Reshaping a minibinder against a bacterial acetyltransferase

The starting design is an 86-residue helical minibinder that lays its first two helices, and the loop between them, against a bacterial acetyltransferase. Nothing here is measured; all structures and outcomes are computed predictions.

Target sequence: MDIAFKIADYSDIEILVQLIREFHEIEHLPFDESKIRPLLAKIMRENSLGQVWLIQDSGEAIAQSTPPTVLGYIVLTFGYSLEFLGRDAFIDELYIRESHRGQGVGTRALQFVQQVCPSLGIQALHLEVARKNTAAKRLYRKVGFEDHDRYLMTQWMAT

Starting design: MKEYVDSLASLLQNAKEAAEEGHDQLDLALAIRYQLQQALREMEKEGNYDPELYERAKSVLSEAEQLVAELRARRRAARRRARQGQ

A model of the two together, with the target as the first chain:
């Protein structure tokens, strides 16, 4: 398997919507296509908001004359932090399709994001991981993430 | 398409600068190269592409290929030093 990363553009919105639906269903996250589509388009249009990448199997092009197989996606969202002294980023979503898990794709995706960060001037990279997901936590610590001793707390704003 | 090629060119320039500062950029350089290759194939498939944009994409691809070659050479040299230092 030859893993390649593609900056998503408007032609990728349909496959991204499908992947986001899959991921949100598995994770029991809300999914509203009528809101997701313009959010994706806005991120793609405005480099200051974030960046979306597709994860593809480029080796499939050698074996078959078809478009690369899509393995998943990455969404980075950007902030500007006094605490972290500059631009920072969240791995807002990182999803590998179930049929392709356990093949090192997630590790390769994290390594790729780490390479992207200096090129985008990102000083700190953040993520959230479920407390019970000990395998993912082990991986994130291995690649350099440190636990925060703080809660992430959310208030939903009306409408 | 023009905005896409321009974004890749800008990202490639950033990757060159980050590599000069000592950051590992090989996978990003490979991703940029891959995307430029796909963009060129799509333009050729359409048959009705902007010649100036096509030549710009080829030029940026050449720069990406050069960066990939340079970064691979750095990785090989680093591996030799690590083995000799062990």
């Amino acid at each position: 398997m030859d893993i390649a990363f593609k900056i998503a553009d408007y032609s990728d919105i349909e496959i991204l919507v499908q992947l986001i639906r899959e991921f949100h269903e598995i994770e029991h996250l809300p999914f509203d296509e009528s809101k997701i589509r313009p959010l994706l388009a806005k991120i793609m249009r405005e480099n200051s908001l974030g960046q979306v990448w597709l994860i593809q199997d480029s080796g499939e092009a050698i074996a078959q004359s078809t478009p690369p197989t899509v393995l998943g996606y990455i969404v980075l969202t950007f902030g500007y932090s006094l605490e972290f002294l500059g631009r920072d980023a969240f791995i807002d979503e990182l999803y590998i399709r179930e049929s392709h898990r356990g093949q090192g794709v997630g590790t390769r995706a994290l390594q790729f994001v780490q390479q992207v960060c200096p090129s985008l001037g990102i000083q700190a990279l953040h993520l959230e991981v479920a407390r019970k997901n000990t395998a993912a936590k082990r991986l994130y610590r291995k690649v350099g993430f440190e636990d925060h001793d703080r809660y992430l707390m959310t208030q939903w704003m009306a409408t | 398409m023009k905005e896409y090629v321009d974004s890749l060119a800008s990202l490639l320039q950033n990757a060159k600068e980050a590599a000069e500062e000592g950051h590992d950029q090989l996978d990003l350089a490979l991703a940029i190269r891959y995307q430029l290759q796909q963009a060129l194939r799509e333009m050729e498939k359409e048959g009705n592409y902007d010649p100036e944009l096509y030549e710009r994409a080829k030029s940026v691809l050449s720069e990406a290929e050069q960066l990939v070659a340079e970064l691979r050479a750095r990785r090989r040299a680093a591996r030799r030093r690590a083995r000799q230092g062990q």

From binder helix 1, Y4, L11 and N14 meet target I7, W53 and S119, respectively. Binder residues 25 to 28 gather around target Q115, and farther along helix 2, Y34 and Q35 reach the target's strands. Each variant mutates the template, meaning the best binder so far.

1. Binder L28 rests against target F112 and V116, its backbone hydrogen-bonded to Q115, while binder Y34 touches target A4 and S58 and hydrogen-bonds to Q56. Does the L28F, Y34Q variant gain or lose predicted affinity compared with the template? Result: It loses a great deal, and no reliable bound arrangement emerges. Phenylalanine may crowd a site that fits leucine, or glutamine may lack the ring's packing surface, but the two effects cannot be separated.

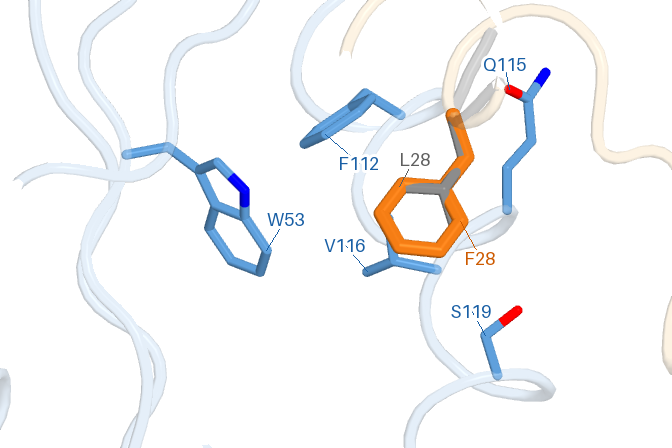
L28F near target W53, F112, Q115 and V116, with the old side chain gray, the new one orange and target residues blue. These views use one predicted model apiece and draw its polar contacts as dashes; the text follows the consensus of the predictions, so the two can differ.

2. Near the start of helix 2, binder D27 forms a salt bridge with target R108 and hydrogen-bonds to Q115. Does D27E reduce predicted binding? Result: No, it increases it, and this variant becomes the template. E27 gives up the side-chain hydrogen bond but keeps the salt bridge and backbone bond, and lies against target R108 and F112 as well as Q115. The extra methylene probably adds packing while preserving the charge pair.

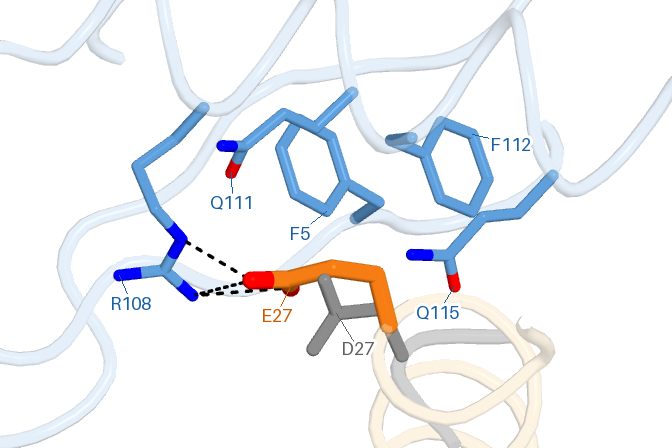
D27E beside target R108, F112 and Q115.

3. Binder E27 now meets target R108, F112 and Q115, whereas binder R41, later in helix 2, only grazes target I62. Does E27D with R41I strengthen the binder's hold? Result: No, predicted binding gets weaker. D27 retains only its contacts with target Q115, and binder I41 finds no lasting partner. The shorter acid is the likely cause, since it reverses the previous gain.

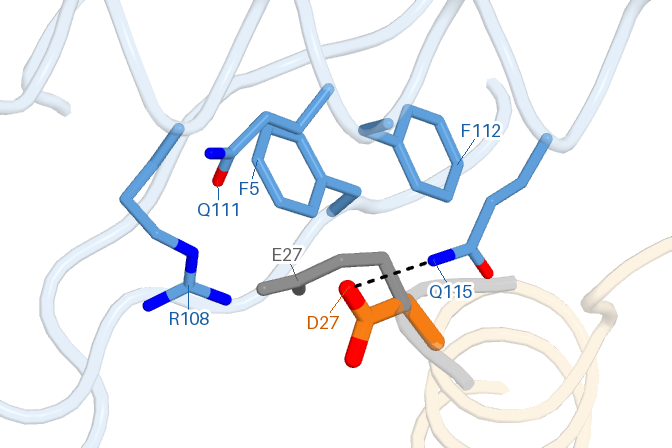
E27D with target R108, F112 and Q115.

4. In the template, Y4 of helix 1 just brushes target K6 and I7. Does the Y4F variant gain or lose affinity? Result: Neither; predicted affinity is conserved, and the template stays. Binder F4 still skims target I7, which suggests that the tyrosine hydroxyl contributes little.

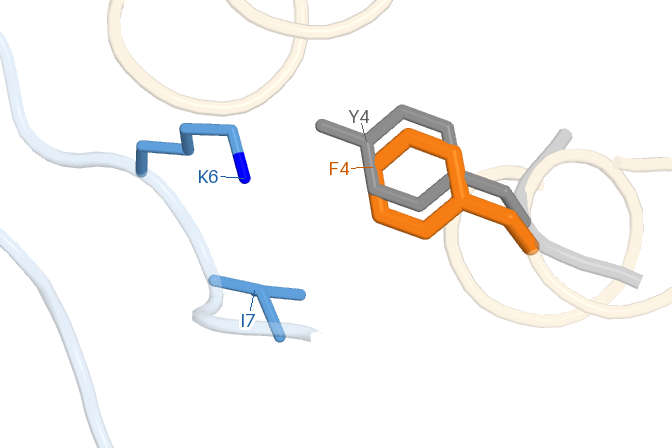
Y4F next to target K6 and I7.

5. Binder Q25, in the loop, hydrogen-bonds to target S119 and the backbone of Q115. Does Q25F reduce binding? Result: Yes, predicted binding falls sharply, and the binder can no longer be placed with confidence. A phenyl ring cannot replace those polar bonds, and its bulk may fit poorly against the target helix.

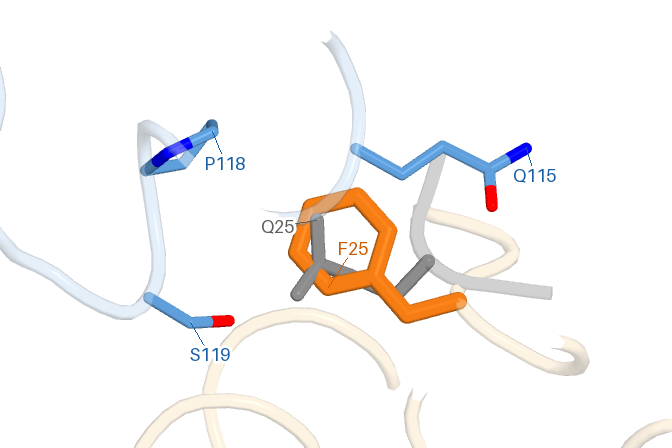
Q25F beside target Q115, P118 and S119.

6. Next to Q25 and its hydrogen bonds, binder L26 opens helix 2 and bonds to target Q115 through its backbone. Does Q25V with L26P strengthen the hold? Result: No, predicted binding is far weaker, with no trustworthy placement. Valine has no polar group, and proline has no backbone NH to donate, so either could disturb the arrangement around target Q115.

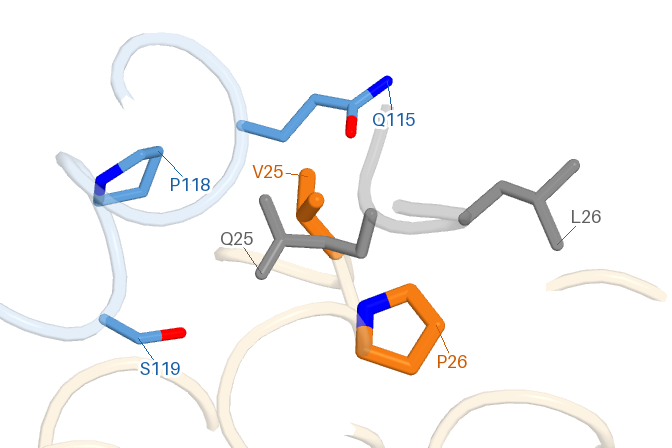
Q25V and L26P near target Q115, P118 and S119.

7. Consider binder L26 alone, whose contact is that backbone bond to target Q115. Does the L26W variant gain or lose affinity? Result: Neither; modelled affinity is about the same, and leucine stays. W26 makes the same bond, so this position appears to work through its main chain, which tryptophan preserves and proline alters.

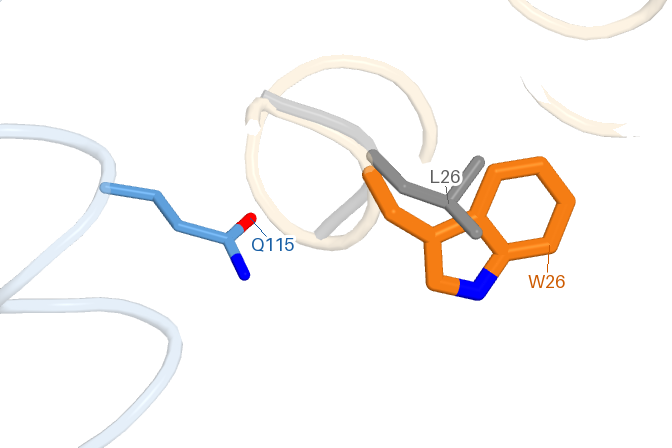
L26W beside target Q115.

8. Return to binder E27, lying against target R108, F112 and Q115, and binder R41, lightly touching target I62. Does E27D with R41N reduce predicted binding? Result: Yes, it reduces it. Binder N41 makes no stable contact. This time D27 keeps the salt bridge, yet it again loses the packing against target R108 and F112, suggesting that glutamate offers more than charge. A cost from replacing binder R41 remains possible.

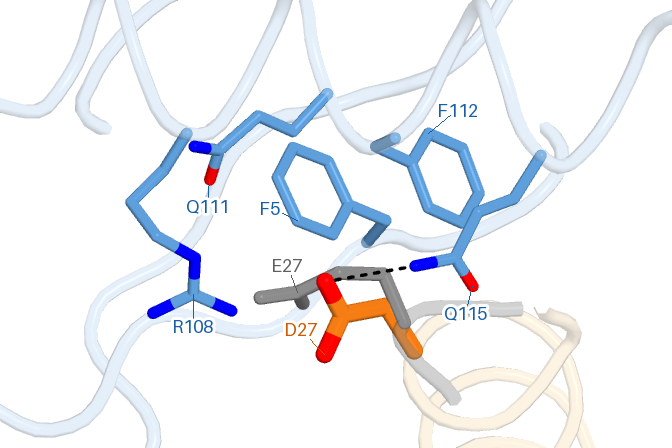
E27D among target R108, Q111, F112 and Q115.

9. One turn beyond binder E27 and its salt bridge to target R108, binder A31 nestles against target F5 and F112. Does E27R with A31V strengthen the hold? Result: No, computed binding gets much weaker, and no dependable complex emerges. Arginine may repel target R108, and valine may overfill the space that alanine occupies. Neither mutation is tested alone.

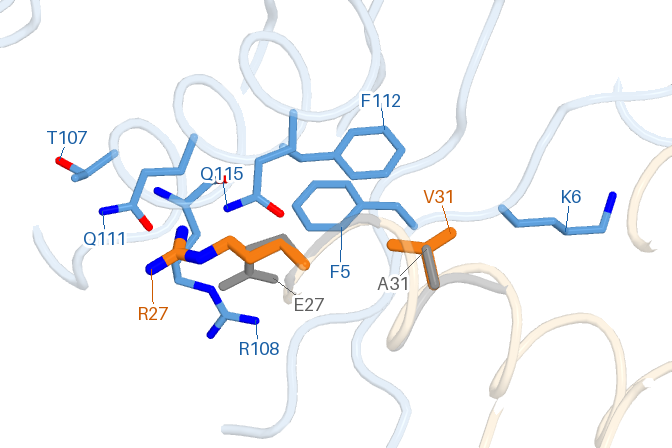
E27R and A31V, laid onto the template's pose, with target F5, R108, F112 and Q115.

10. On helix 1, binder S7 has no regular partner, while N14 touches target S119 and hydrogen-bonds to its backbone. Does the S7R, N14G variant gain or lose affinity? Result: It gains predicted affinity and becomes the template. Binder R7 reaches target I7 and hydrogen-bonds to the backbone of M44, while binder G14 hardly meets target S119. Binder Y4, L11 and L28 gain packing, but Q25 loses its bond to target S119, and E27 its packing against target R108 and F112. Arginine's reach is a plausible explanation, though the glycine may share the credit.

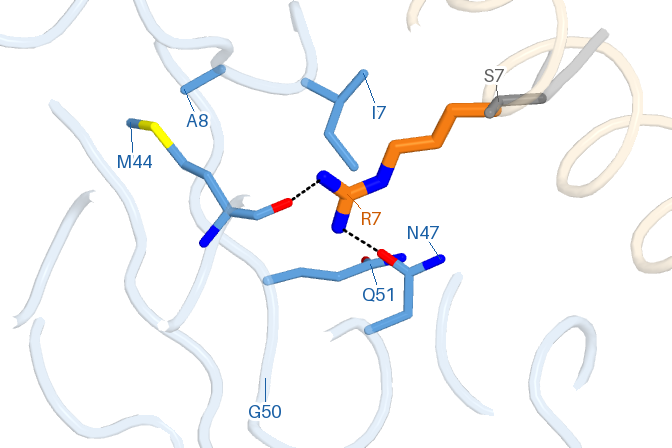
S7R near target I7, M44 and N47.

11. Binder Y4 now lies against target I7 and D9. On helix 2, binder Q35 touches target K6 and hydrogen-bonds to the backbone of F5 and I7. Does Y4M with Q35N strengthen the hold? Result: Yes, it strengthens predicted binding, and both mutations enter the template. M4 keeps the contact with target I7, and N35 preserves glutamine's contacts. Elsewhere, binder R7, L11 and Q25 gain packing against target N47, L120 and Q115, respectively, while L11 leaves target I7 and A31 leaves target F5. The shorter amide or the flexible methionine may let the helices settle better.

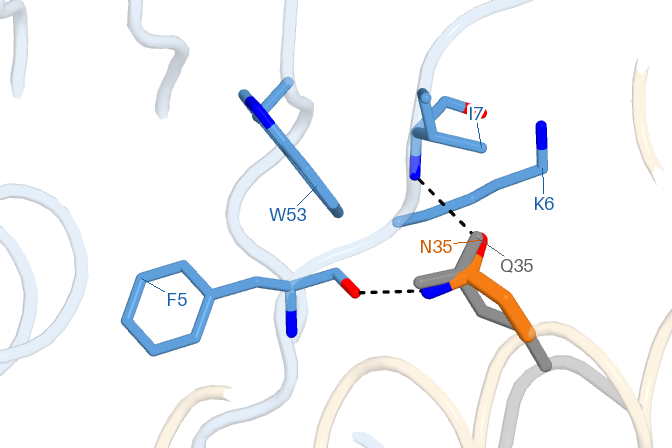
Q35N alongside target F5, K6 and I7.

12. Binder Q66 and R79 sit on helix 3, without persistent target contacts. Does Q66V with R79K reduce binding? Result: No, predicted binding holds, and the template is unchanged. Neither replacement engages the target, probably because this helix lies outside the interface.

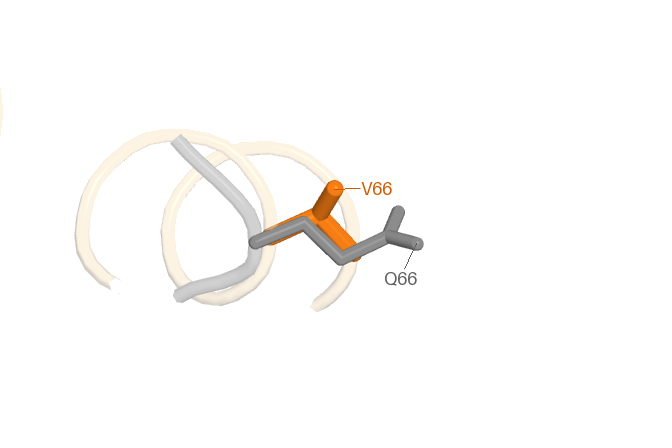
Q66V, with no target residue close enough to draw.

13. Binder A39 in helix 2 and N48 in the following loop also lack regular partners. Does the A39L, N48D variant gain or lose affinity? Result: Neither; expected affinity is conserved, and neither mutation is kept. The new side chains stay unengaged. Binder E27 regains packing against target F112 while binder R7 loses its bond to target M44, shifts that may offset each other.

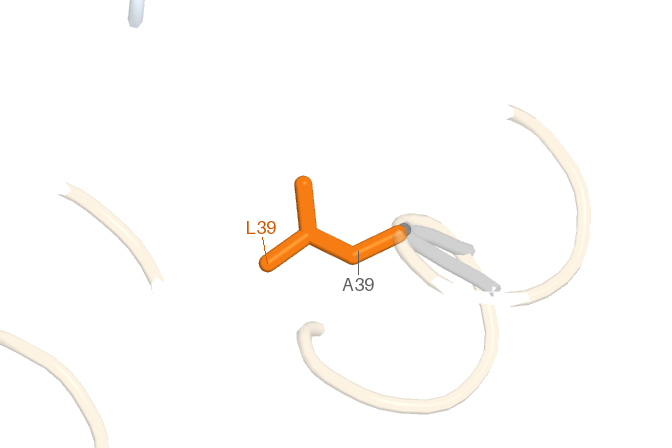
A39L, with no target residue within drawing range.

14. Binder Q25 leans on target Q115 and bonds to its backbone, while binder L30 in helix 2 has no lasting contact. Does Q25S with L30M reduce binding? Result: No, predicted binding holds, and the template stands. S25 only grazes target Q115, as M30 does target R108. However, binder D24 now hydrogen-bonds to target Q115, and binder E27 settles against target R108 and F112. Small, polar serine may allow its neighbors to compensate.

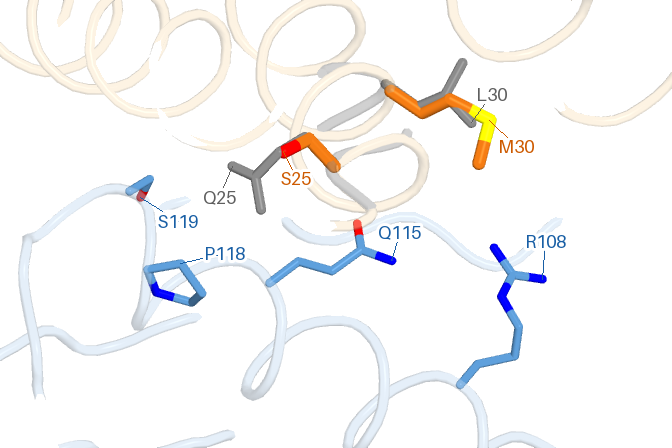
Q25S and L30M with target R108, Q115, P118 and S119.

15. Binder L11 in helix 1 contacts target W53 and L120, and binder L30 is unengaged. Does L11F with L30M strengthen the hold? Result: No, predicted binding stays roughly where it was, so both leucines remain. F11 adds target I7 and Q51 to leucine's partners, while target R108 is brushed by binder M30 and gains packing from E27. There seems to be room for a ring, but the added contacts bring no clear benefit.

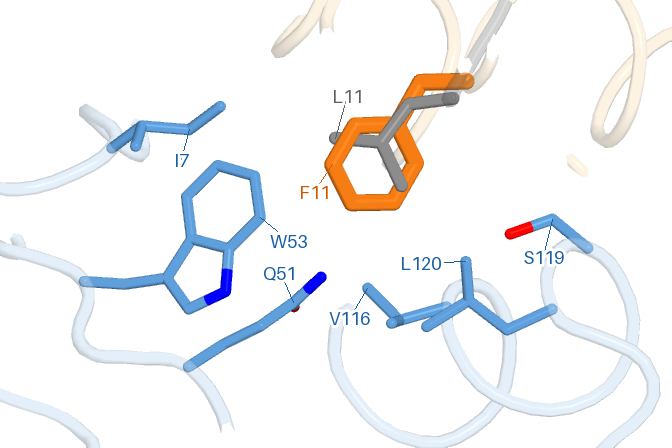
L11F among target I7, Q51, W53 and L120.

16. Now take binder L30, with no firm target contact, by itself. Does the L30M variant gain or lose affinity? Result: Neither; computed affinity is conserved, and the template stays. M30 finds no consistent partner, which fits a peripheral position. Binder E27 gains packing against target R108, and binder M4 slips off target I7.

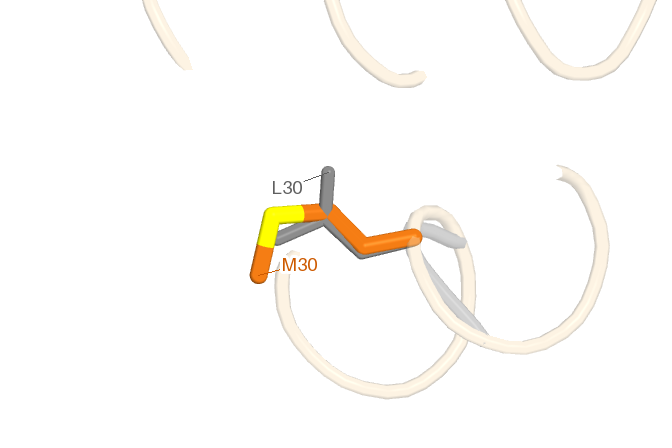
L30M, with no target residue near enough to show.

17. Binder Q25 touches and hydrogen-bonds to target Q115, whereas binder R72 on helix 3 has no stable partner. Does Q25S with R72E reduce binding? Result: No, modelled binding holds, and the template is retained. S25 skims target Q115, and binder E72 stays unengaged. Binder E27 picks up target F112, while M4 loses target I7. Serine is tolerated here without a new bond from binder D24, so that compensation appears unnecessary.

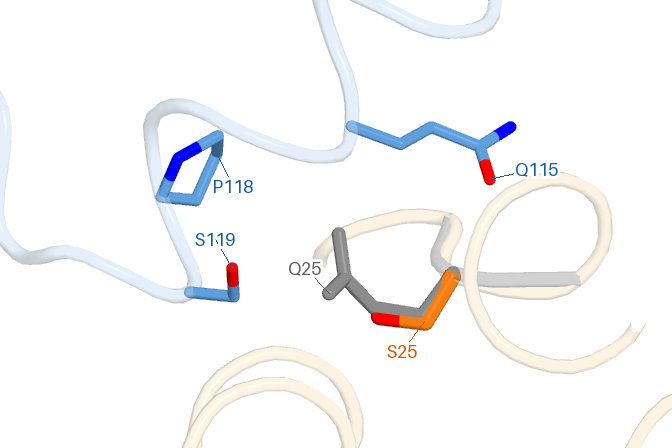
Q25S beside target Q115, P118 and S119.

18. Neither binder L30 nor P51, on helix 3, keeps contact with the target. Does L30M with P51E strengthen the hold? Result: No, predicted binding stays about level, and the variant is not adopted. Neither new residue engages the target, which probably explains the lack of effect.

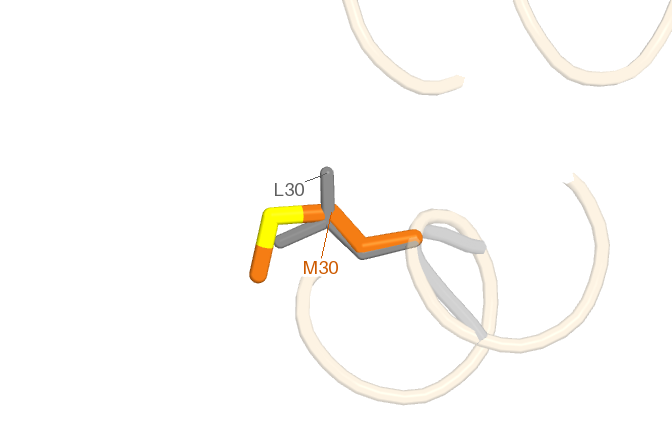
L30M, with no target residue close enough to appear.

The best design overall is variant 11, which carries Y4M, S7R, N14G, D27E and Q35N. It is predicted to bind far better than the starting design, and its interface is modelled with confidence.

Final design: MKEMVDRLASLLQGAKEAAEEGHDQLELALAIRYNLQQALREMEKEGNYDPELYERAKSVLSEAEQLVAELRARRRAARRRARQGQ

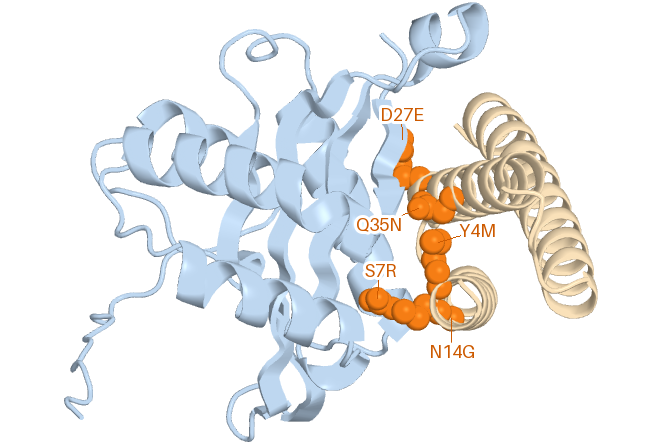
The whole final complex, with the target pale blue, the binder pale orange and side chains that differ from the start as orange spheres.

What, then, does this target want from a binder? The predictions favor backbone hydrogen bonds from binder positions 26 to 28 to target Q115, with glutamate rather than aspartate at 27 to meet target R108. Binder position 25 suits polar glutamine and, in the later template, serine. Along helix 2, the favored design keeps L28 and small A31 against target F112, aromatic Y34 against the target's strands, and an amide at 35 bonded to the backbone of target F5 and I7.

On helix 1, the predictions favor hydrophobic residues at 4 and 11, facing target I7 and W53, and a long arginine at 7 reaching target M44 and N47. The gains there come as pairs, S7R with N14G and Y4M with Q35N. Binder A18 and H23 cover target P118 but are never varied.

The predictions argue against phenylalanine at binder position 25 and against the pairs Q25V with L26P, L28F with Y34Q, and E27R with A31V. The larger side chains tried at 11 and 26, methionine at 30 and the mutations on helix 3 offer no clear predicted gain.